Edits to a nanobody against a four helix bundle protein

Target, a four helix bundle protein from Blastocatellia: MDKFELEKRTKRFALRIIAFAASLPQSKACAVIEYQLVKAGTSVGANYREANRGESRADFSHKIAIVEKECSESQYWLELCEEAELGNRDQRRWLLQESGELLAIFTSVGRSTKANRVRA

Starting nanobody (VHH): EVQLLESGGGEVQPGGSLRLSCAASGFKVGDYIMSWYRQAPGKQREWVSVIRFDGDHNYAESVKGRFTISRDNAKNTLYLQMSSLRAEDTAVYYCAREQVDSNHILIRSWGQGTLVTVKP

Computed backbone of the complex, before any changes:
Amino acid sequence: MDKFELEKRTKRFALRIIAFAASLPQSKACAVIEYQLVKAGTSVGANYREANRGESRADFSHKIAIVEKECSESQYWLELCEEAELGNRDQRRWLLQESGELLAIFTSVGRSTKANRVRA
Amino acid sequence: EVQLLESGGGEVQPGGSLRLSCAASGFKVGDYIMSWYRQAPGKQREWVSVIRFDGDHNYAESVKGRFTISRDNAKNTLYLQMSSLRAEDTAVYYCAREQVDSNHILIRSWGQGTLVTVKP
Repeated sequence: MDKFELEKRTKRFALRIIAFAASLPQSKACAVIEYQLVKAGTSVGANYREANRGESRADFSHKIAIVEKECSESQYWLELCEEAELGNRDQRRWLLQESGELLAIFTSVGRSTKANRVRA
Repeated sequence: EVQLLESGGGEVQPGGSLRLSCAASGFKVGDYIMSWYRQAPGKQREWVSVIRFDGDHNYAESVKGRFTISRDNAKNTLYLQMSSLRAEDTAVYYCAREQVDSNHILIRSWGQGTLVTVKP
């Protein structure tokens, strides 16, 4: 998967996070979940796009670590939604699956980037 | 200025149909995630349906198979076709634009609502 395809995939993830957030109950407790999930979920693609525009290998590695953290946080909030049966089930389950796949991808990218830094 | 104006509400018998319209100004409906919500008397406003700018859409389980969300980009209008209406569908229906700002905060812009009454 090239960087252009992964930027599109992370943008699709962000858009589906926003659509899912619409389906959350309109309570104060769910407002906190909405805020955290939207912030983390839309930050994945934003930080990946910035990583690809970085000027150095060290900057790229740093940005990828941020992307990994945002994926993991998105997954956490989606797991809370699943366990509490919050929001639209079909959208939530797609997002849970996708968040796990993105986390695995970015973990692998991060490991490759650190290995390449040692060779410099 | 962003404005959303719902219309098409009214009284209908159980099993009947209505088509709600949401005329938008100040933005293009085709560029945003758009939603319908409803608020029954004494209840919290709840999500009904969402459509993305790529045409992908989802529904609340309570309306799935009975309601259809759509839009006409040339008329800058969002629609909700409602069929097989039930007494529990009685509510004020709102359209909304879903947007994430540069701080990754979800901003909703609301219409004023249109009343749908399904007679018992």

The site is mostly helical, spanning parts of target L15 to Q26, E34 to S43 and N88 to Q91. Numbering runs sequentially along each chain, not by an antibody scheme. All structures and binding outcomes here are computed, not measured. Each mutant is made from the best nanobody so far, called the parent sequence, and compared with it.

1. What do Y59T and L106R do, given that the Y59 backbone in CDR2 hydrogen-bonds to target N88 and L106 in CDR3 rests against target E34 and V38? They bring a large predicted loss. No reliable pose emerges, so contacts cannot show which edit is responsible.

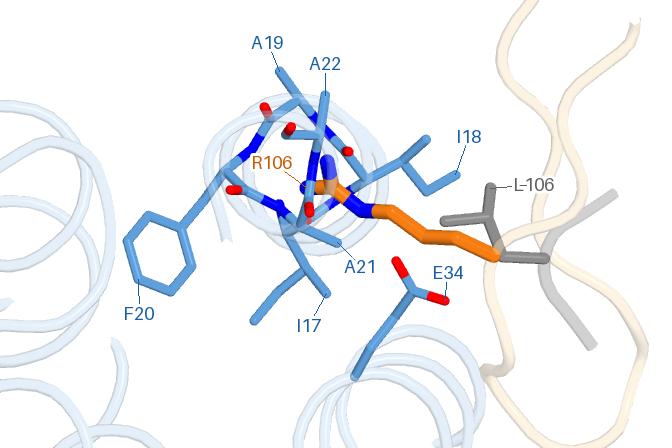
L106R overlaid on the parent pose near target I17 to A22 and E34, with the old side chain gray, the new one orange and the target blue. In every panel, a dashed line is a polar contact in that particular model; only those that persist from model to model count as bonds in the text.

2. What if L106R comes with H104S, replacing a CDR3 histidine that touches target K39 and S43 and hydrogen-bonds to T42? This mutant is predicted to bind far worse and cannot be placed reliably. The shared arginine is the likely culprit, though neither mutant isolates it.

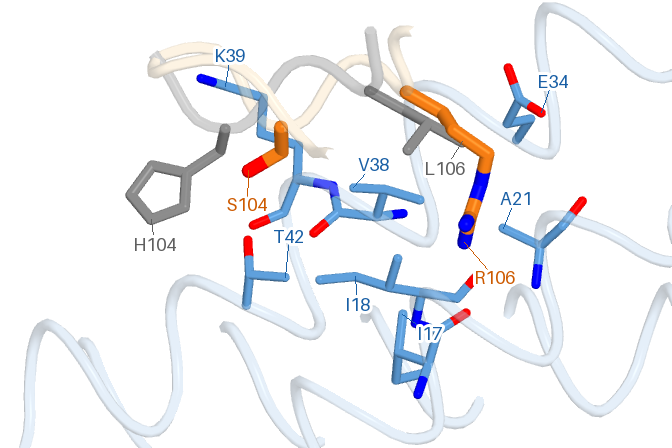
H104S and L106R overlaid on the parent pose near target E34, V38, K39 and T42.

3. How do F53P and N103R fare, when F53 in CDR2 touches target L15 and the N103 backbone in CDR3 hydrogen-bonds to target K39? The predicted gain is large, and both edits enter the parent sequence. Neither new residue holds a steady contact, but binder D54 gains a salt bridge to target R16. Proline may reshape CDR2 to allow this, although the edits are not tested separately.

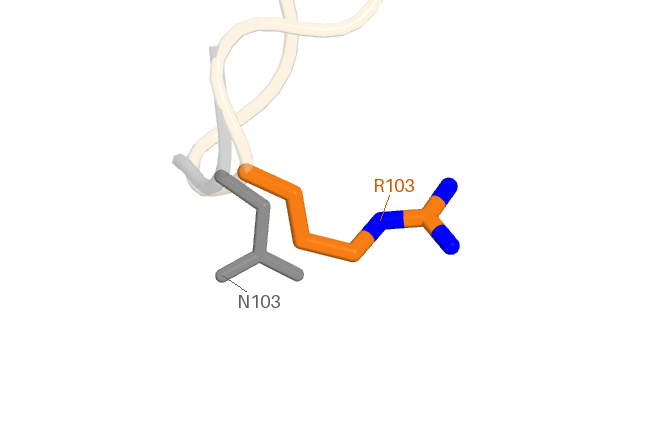
N103R, with no target residue close enough to draw.

4. What happens with L106N alone, at the leucine beside target E34? It is predicted to be severely damaging. No dependable pose results, but asparagine is polar and close to leucine in size, suggesting that hydrophobic character matters here.

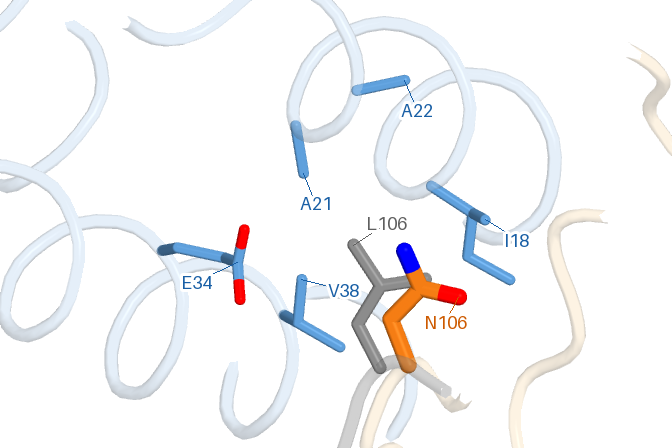
L106N overlaid on the parent pose near target A21, A22, E34 and V38.

5. R52 in CDR2 touches target A19, hydrogen-bonds to Q91 and sits near the like-charged R16, while binder Q99 in CDR3 has no steady contact. What follows from R52L and Q99T? The mutant is predicted to bind better and becomes the parent sequence. L52 lies against target L15, R16 and A19, and T99 finds no lasting partner. Relief of charge repulsion plausibly outweighs the contacts that binder V100 and L106 lose with target T42 and V38, respectively.

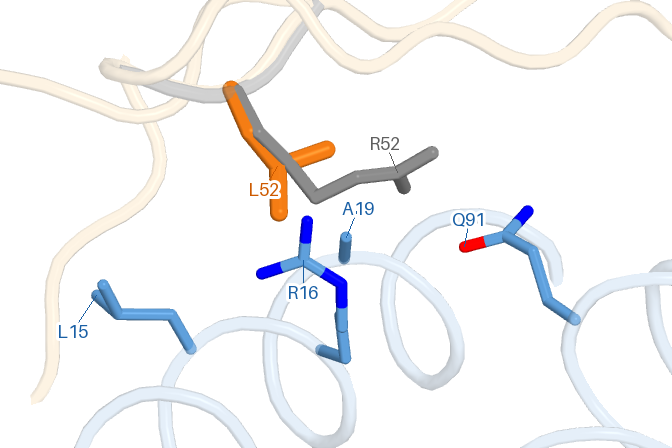
R52L with target L15, R16, A19 and Q91.

6. What about I33W and L52Q, where I33 in CDR1 meets target L15, I18 and A19, and L52 meets target L15, R16 and A19? The result is a predicted loss. Both positions keep their partners, and W33 adds a hydrogen bond to the target L15 backbone, but binder D54 loses its salt bridge. Extra bulk or polarity may suit this largely nonpolar patch poorly.

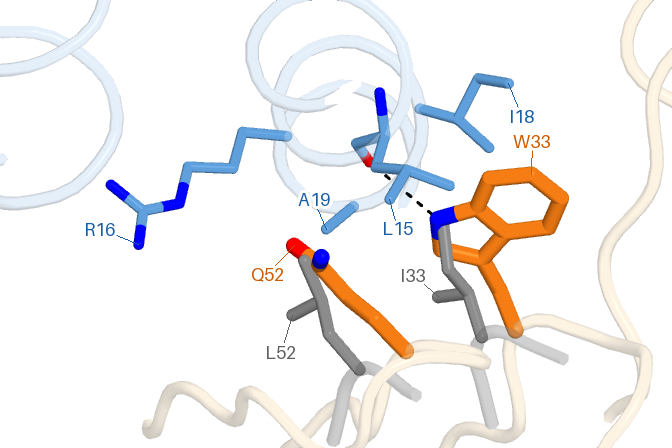
I33W and L52Q with target L15, R16, I18 and A19.

7. How does H104G fare, removing a side chain that touches target K39 and hydrogen-bonds to T42? It is predicted to be tolerated, and the parent sequence stays. G104 only grazes target Y35, V38 and K39, so the histidine's contacts appear to contribute little.

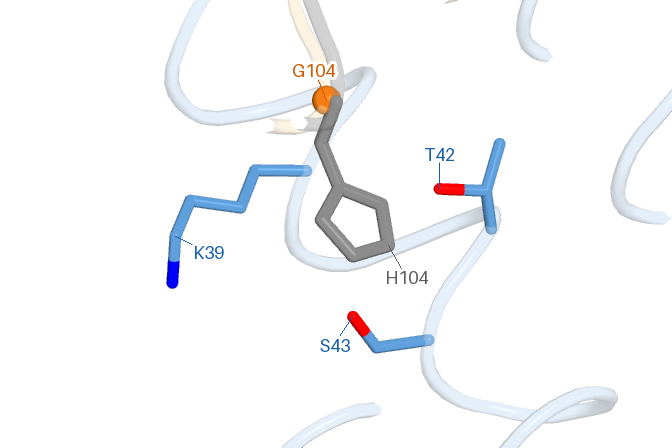
H104G with target K39, T42 and S43.

8. What do Y59Q and L106M change, with the Y59 backbone bonded to target N88 and L106 now against target A21 and E34? Predicted binding is about the same, and neither edit is kept. Q59 retains the backbone bond, which needs no particular side chain. M106 reaches target A21, A22, E34 and V38, probably serving as a hydrophobic stand-in for leucine.

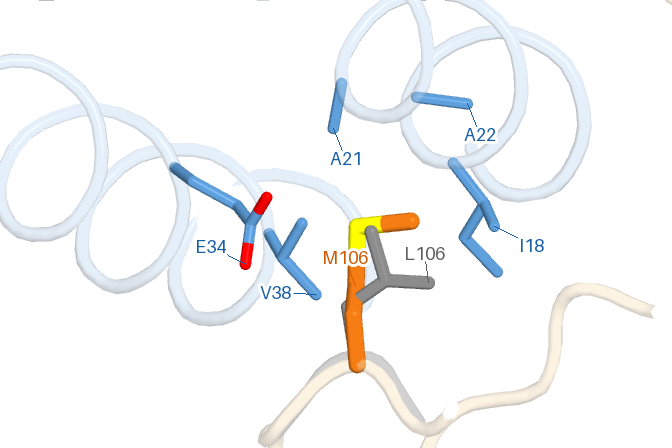
L106M with target A21, A22, E34 and V38.

9. In CDR3, R103 brushes target Y35 and I105 rests against it, so what comes of R103N and I105N? The pair is predicted to be tolerated but is not carried forward. Each asparagine makes the same contact as its predecessor, suggesting that this part of the site is undemanding.

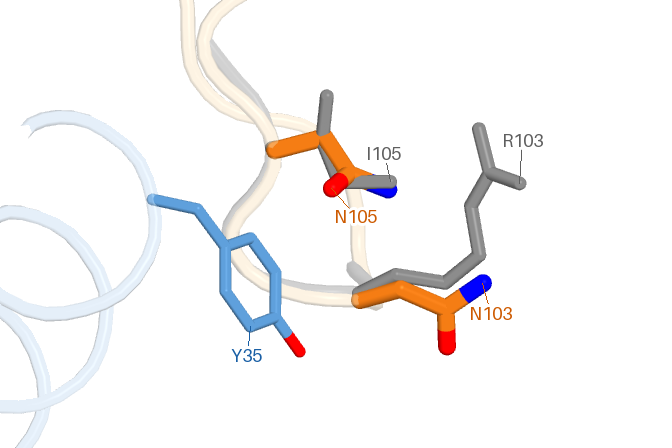
I105N and R103N with target Y35.

10. What is the effect of D56E, lengthening a CDR2 acid that forms a salt bridge with target R16? There is no clear predicted gain or loss, so D56 stays. E56 touches R16 without the bridge, and binder D54 may supply enough charge pairing.

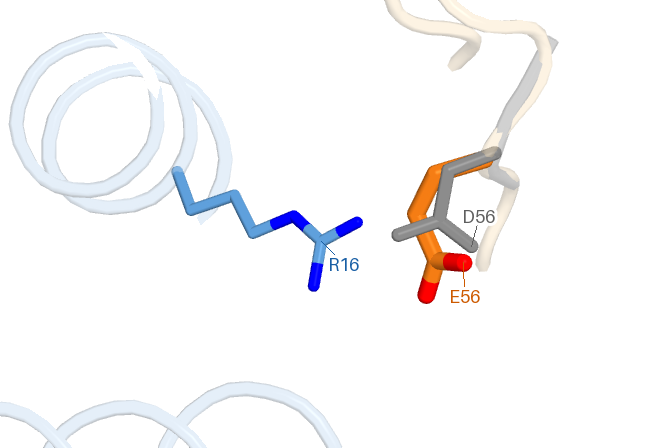
D56E with target R16.

11. And N58W, at a CDR2 residue that touches target Q91? The mutant is predicted to bind about as well as the parent sequence, which stands. W58 reaches both R16 and Q91 on the target, so there seems to be room for a large ring but little reward.

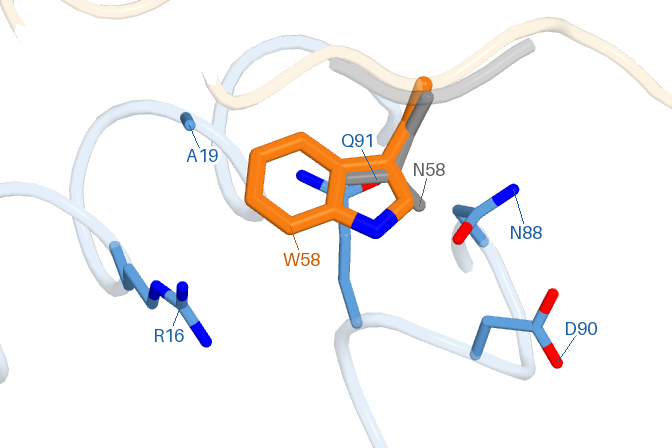
N58W with target R16, A19, N88, D90 and Q91.

12. What does E98I do to a CDR3 position lying against target A22? It is predicted to be advantageous and joins the parent sequence. I98 keeps that contact and binder L106 now shares it, while binder H104 loses its hydrogen bond to target T42. A nonpolar side chain probably suits alanine's methyl group better than an acid that must shed water.

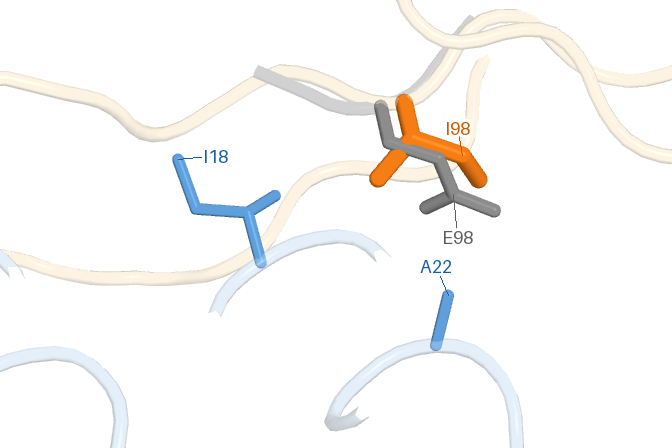
E98I with target I18 and A22.

13. How do V50Y and R103H fare, when V50 in CDR2 touches target A19 and R103 skims target Y35? Together they are predicted to bind worse. Y50 keeps the contact and hydrogen-bonds to target Q91, while H103 still skims Y35. However, binder W47 loses target A22 and N88, and binder L52 loses target L15, so the tyrosine may be crowding its neighbours.

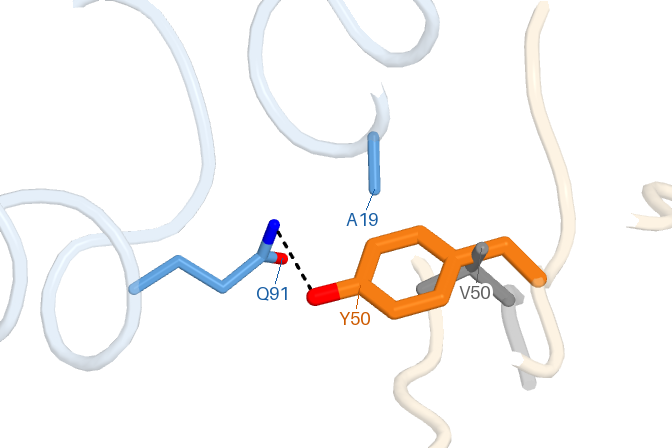
V50Y with target A19 and Q91.

14. What follows from I33Y and H104E, with I33 against target L15, I18 and A19 and H104 against target K39? A predicted loss follows. Both keep their partners and Y33 hydrogen-bonds to the target L15 backbone, yet binder V50 loses target A19 and binder L52 loses target L15 and R16. As with tryptophan, a large ring at 33 may disturb the nearby fit, though neither is tested alone.

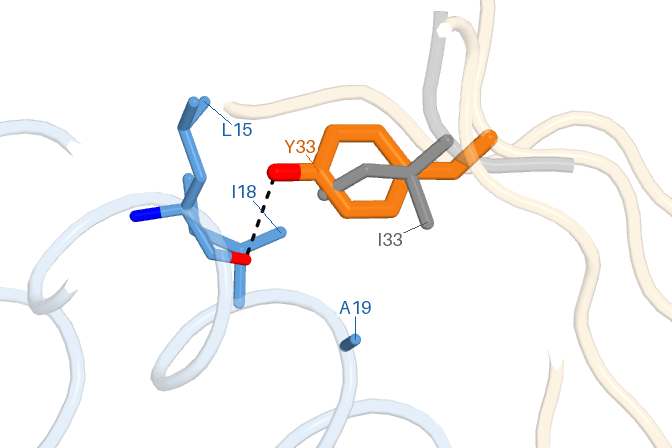
I33Y with target L15, I18 and A19.

15. What about L52E and L106G, replacing leucines that meet target L15, R16 and A19 and target A21, A22 and E34, respectively? The mutant is predicted to bind far worse. E52 gains a salt bridge to target R16 but leaves L15, and G106 scarcely reaches target E34. The new charge pair apparently cannot repay the lost hydrophobic contact.

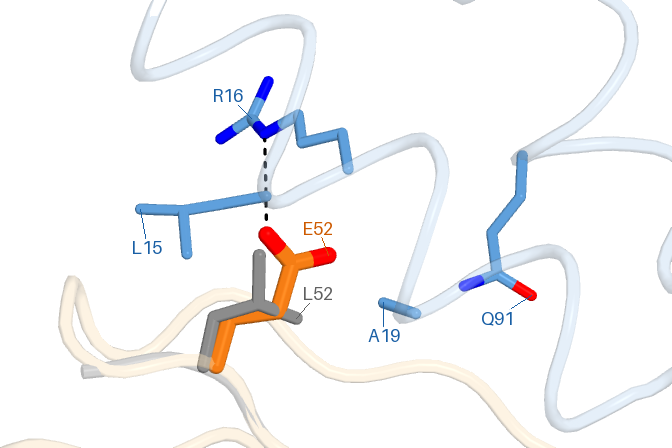
L52E with target L15, R16, A19 and Q91.

16. What does L106D do, putting an acid where leucine meets target A21, A22 and E34? It is predicted to be damaging. D106 holds no steady contact, perhaps repelled by E34 and poorly matched to the alanines. Binder I107 takes over those three partners, which may cushion the loss.

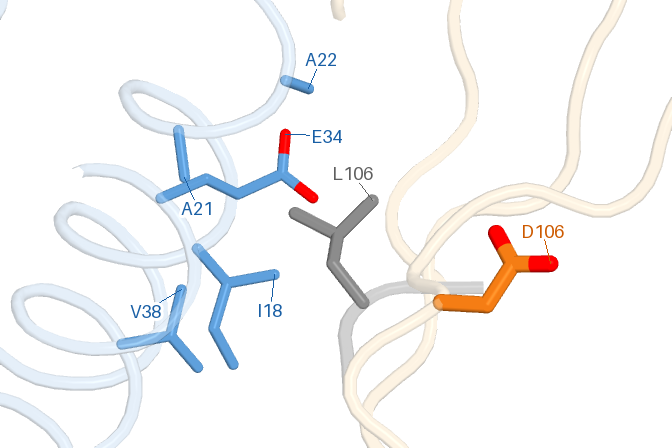
L106D with target A21, A22, E34 and V38.

The best design is mutant 12, which carries R52L, F53P, E98I, Q99T and N103R. It has a confidently modelled interface and is predicted to bind far better than the start.

Its sequence: EVQLLESGGGEVQPGGSLRLSCAASGFKVGDYIMSWYRQAPGKQREWVSVILPDGDHNYAESVKGRFTISRDNAKNTLYLQMSSLRAEDTAVYYCARITVDSRHILIRSWGQGTLVTVKP

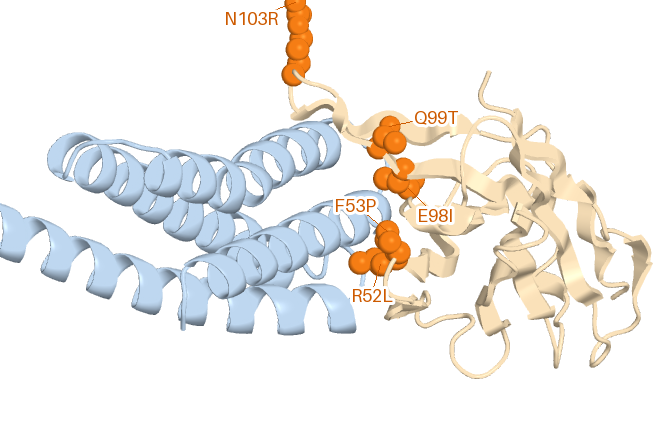
The whole final complex, with the target pale blue, the binder pale orange and side chains that differ from the start as orange spheres.

The predictions favor medium-sized nonpolar side chains over target L15, I18, A19, A21 and A22, supplied by binder I33, V50, L52, I98 and L106. The evidence is clearest at 98, where isoleucine outranks glutamate, and at 106, where methionine is the only tolerated replacement tried.

Around this patch they favor complementary charges: binder D54 and D56 with target R16, binder K64 with target D90, and binder R108 with target E34. Framework Y37 and W47 also meet target A22, though neither is varied. Binder positions 56, 58, 59 and 103 to 105 each accept some change.

The predictions argue against polar or charged residues at binder 106 and, less certainly because the edits come in pairs, glycine there, polar or charged residues at 52, and large rings at 33 or 50. An added hydrogen bond or salt bridge brings no predicted gain in mutants that also disrupt the central nonpolar fit.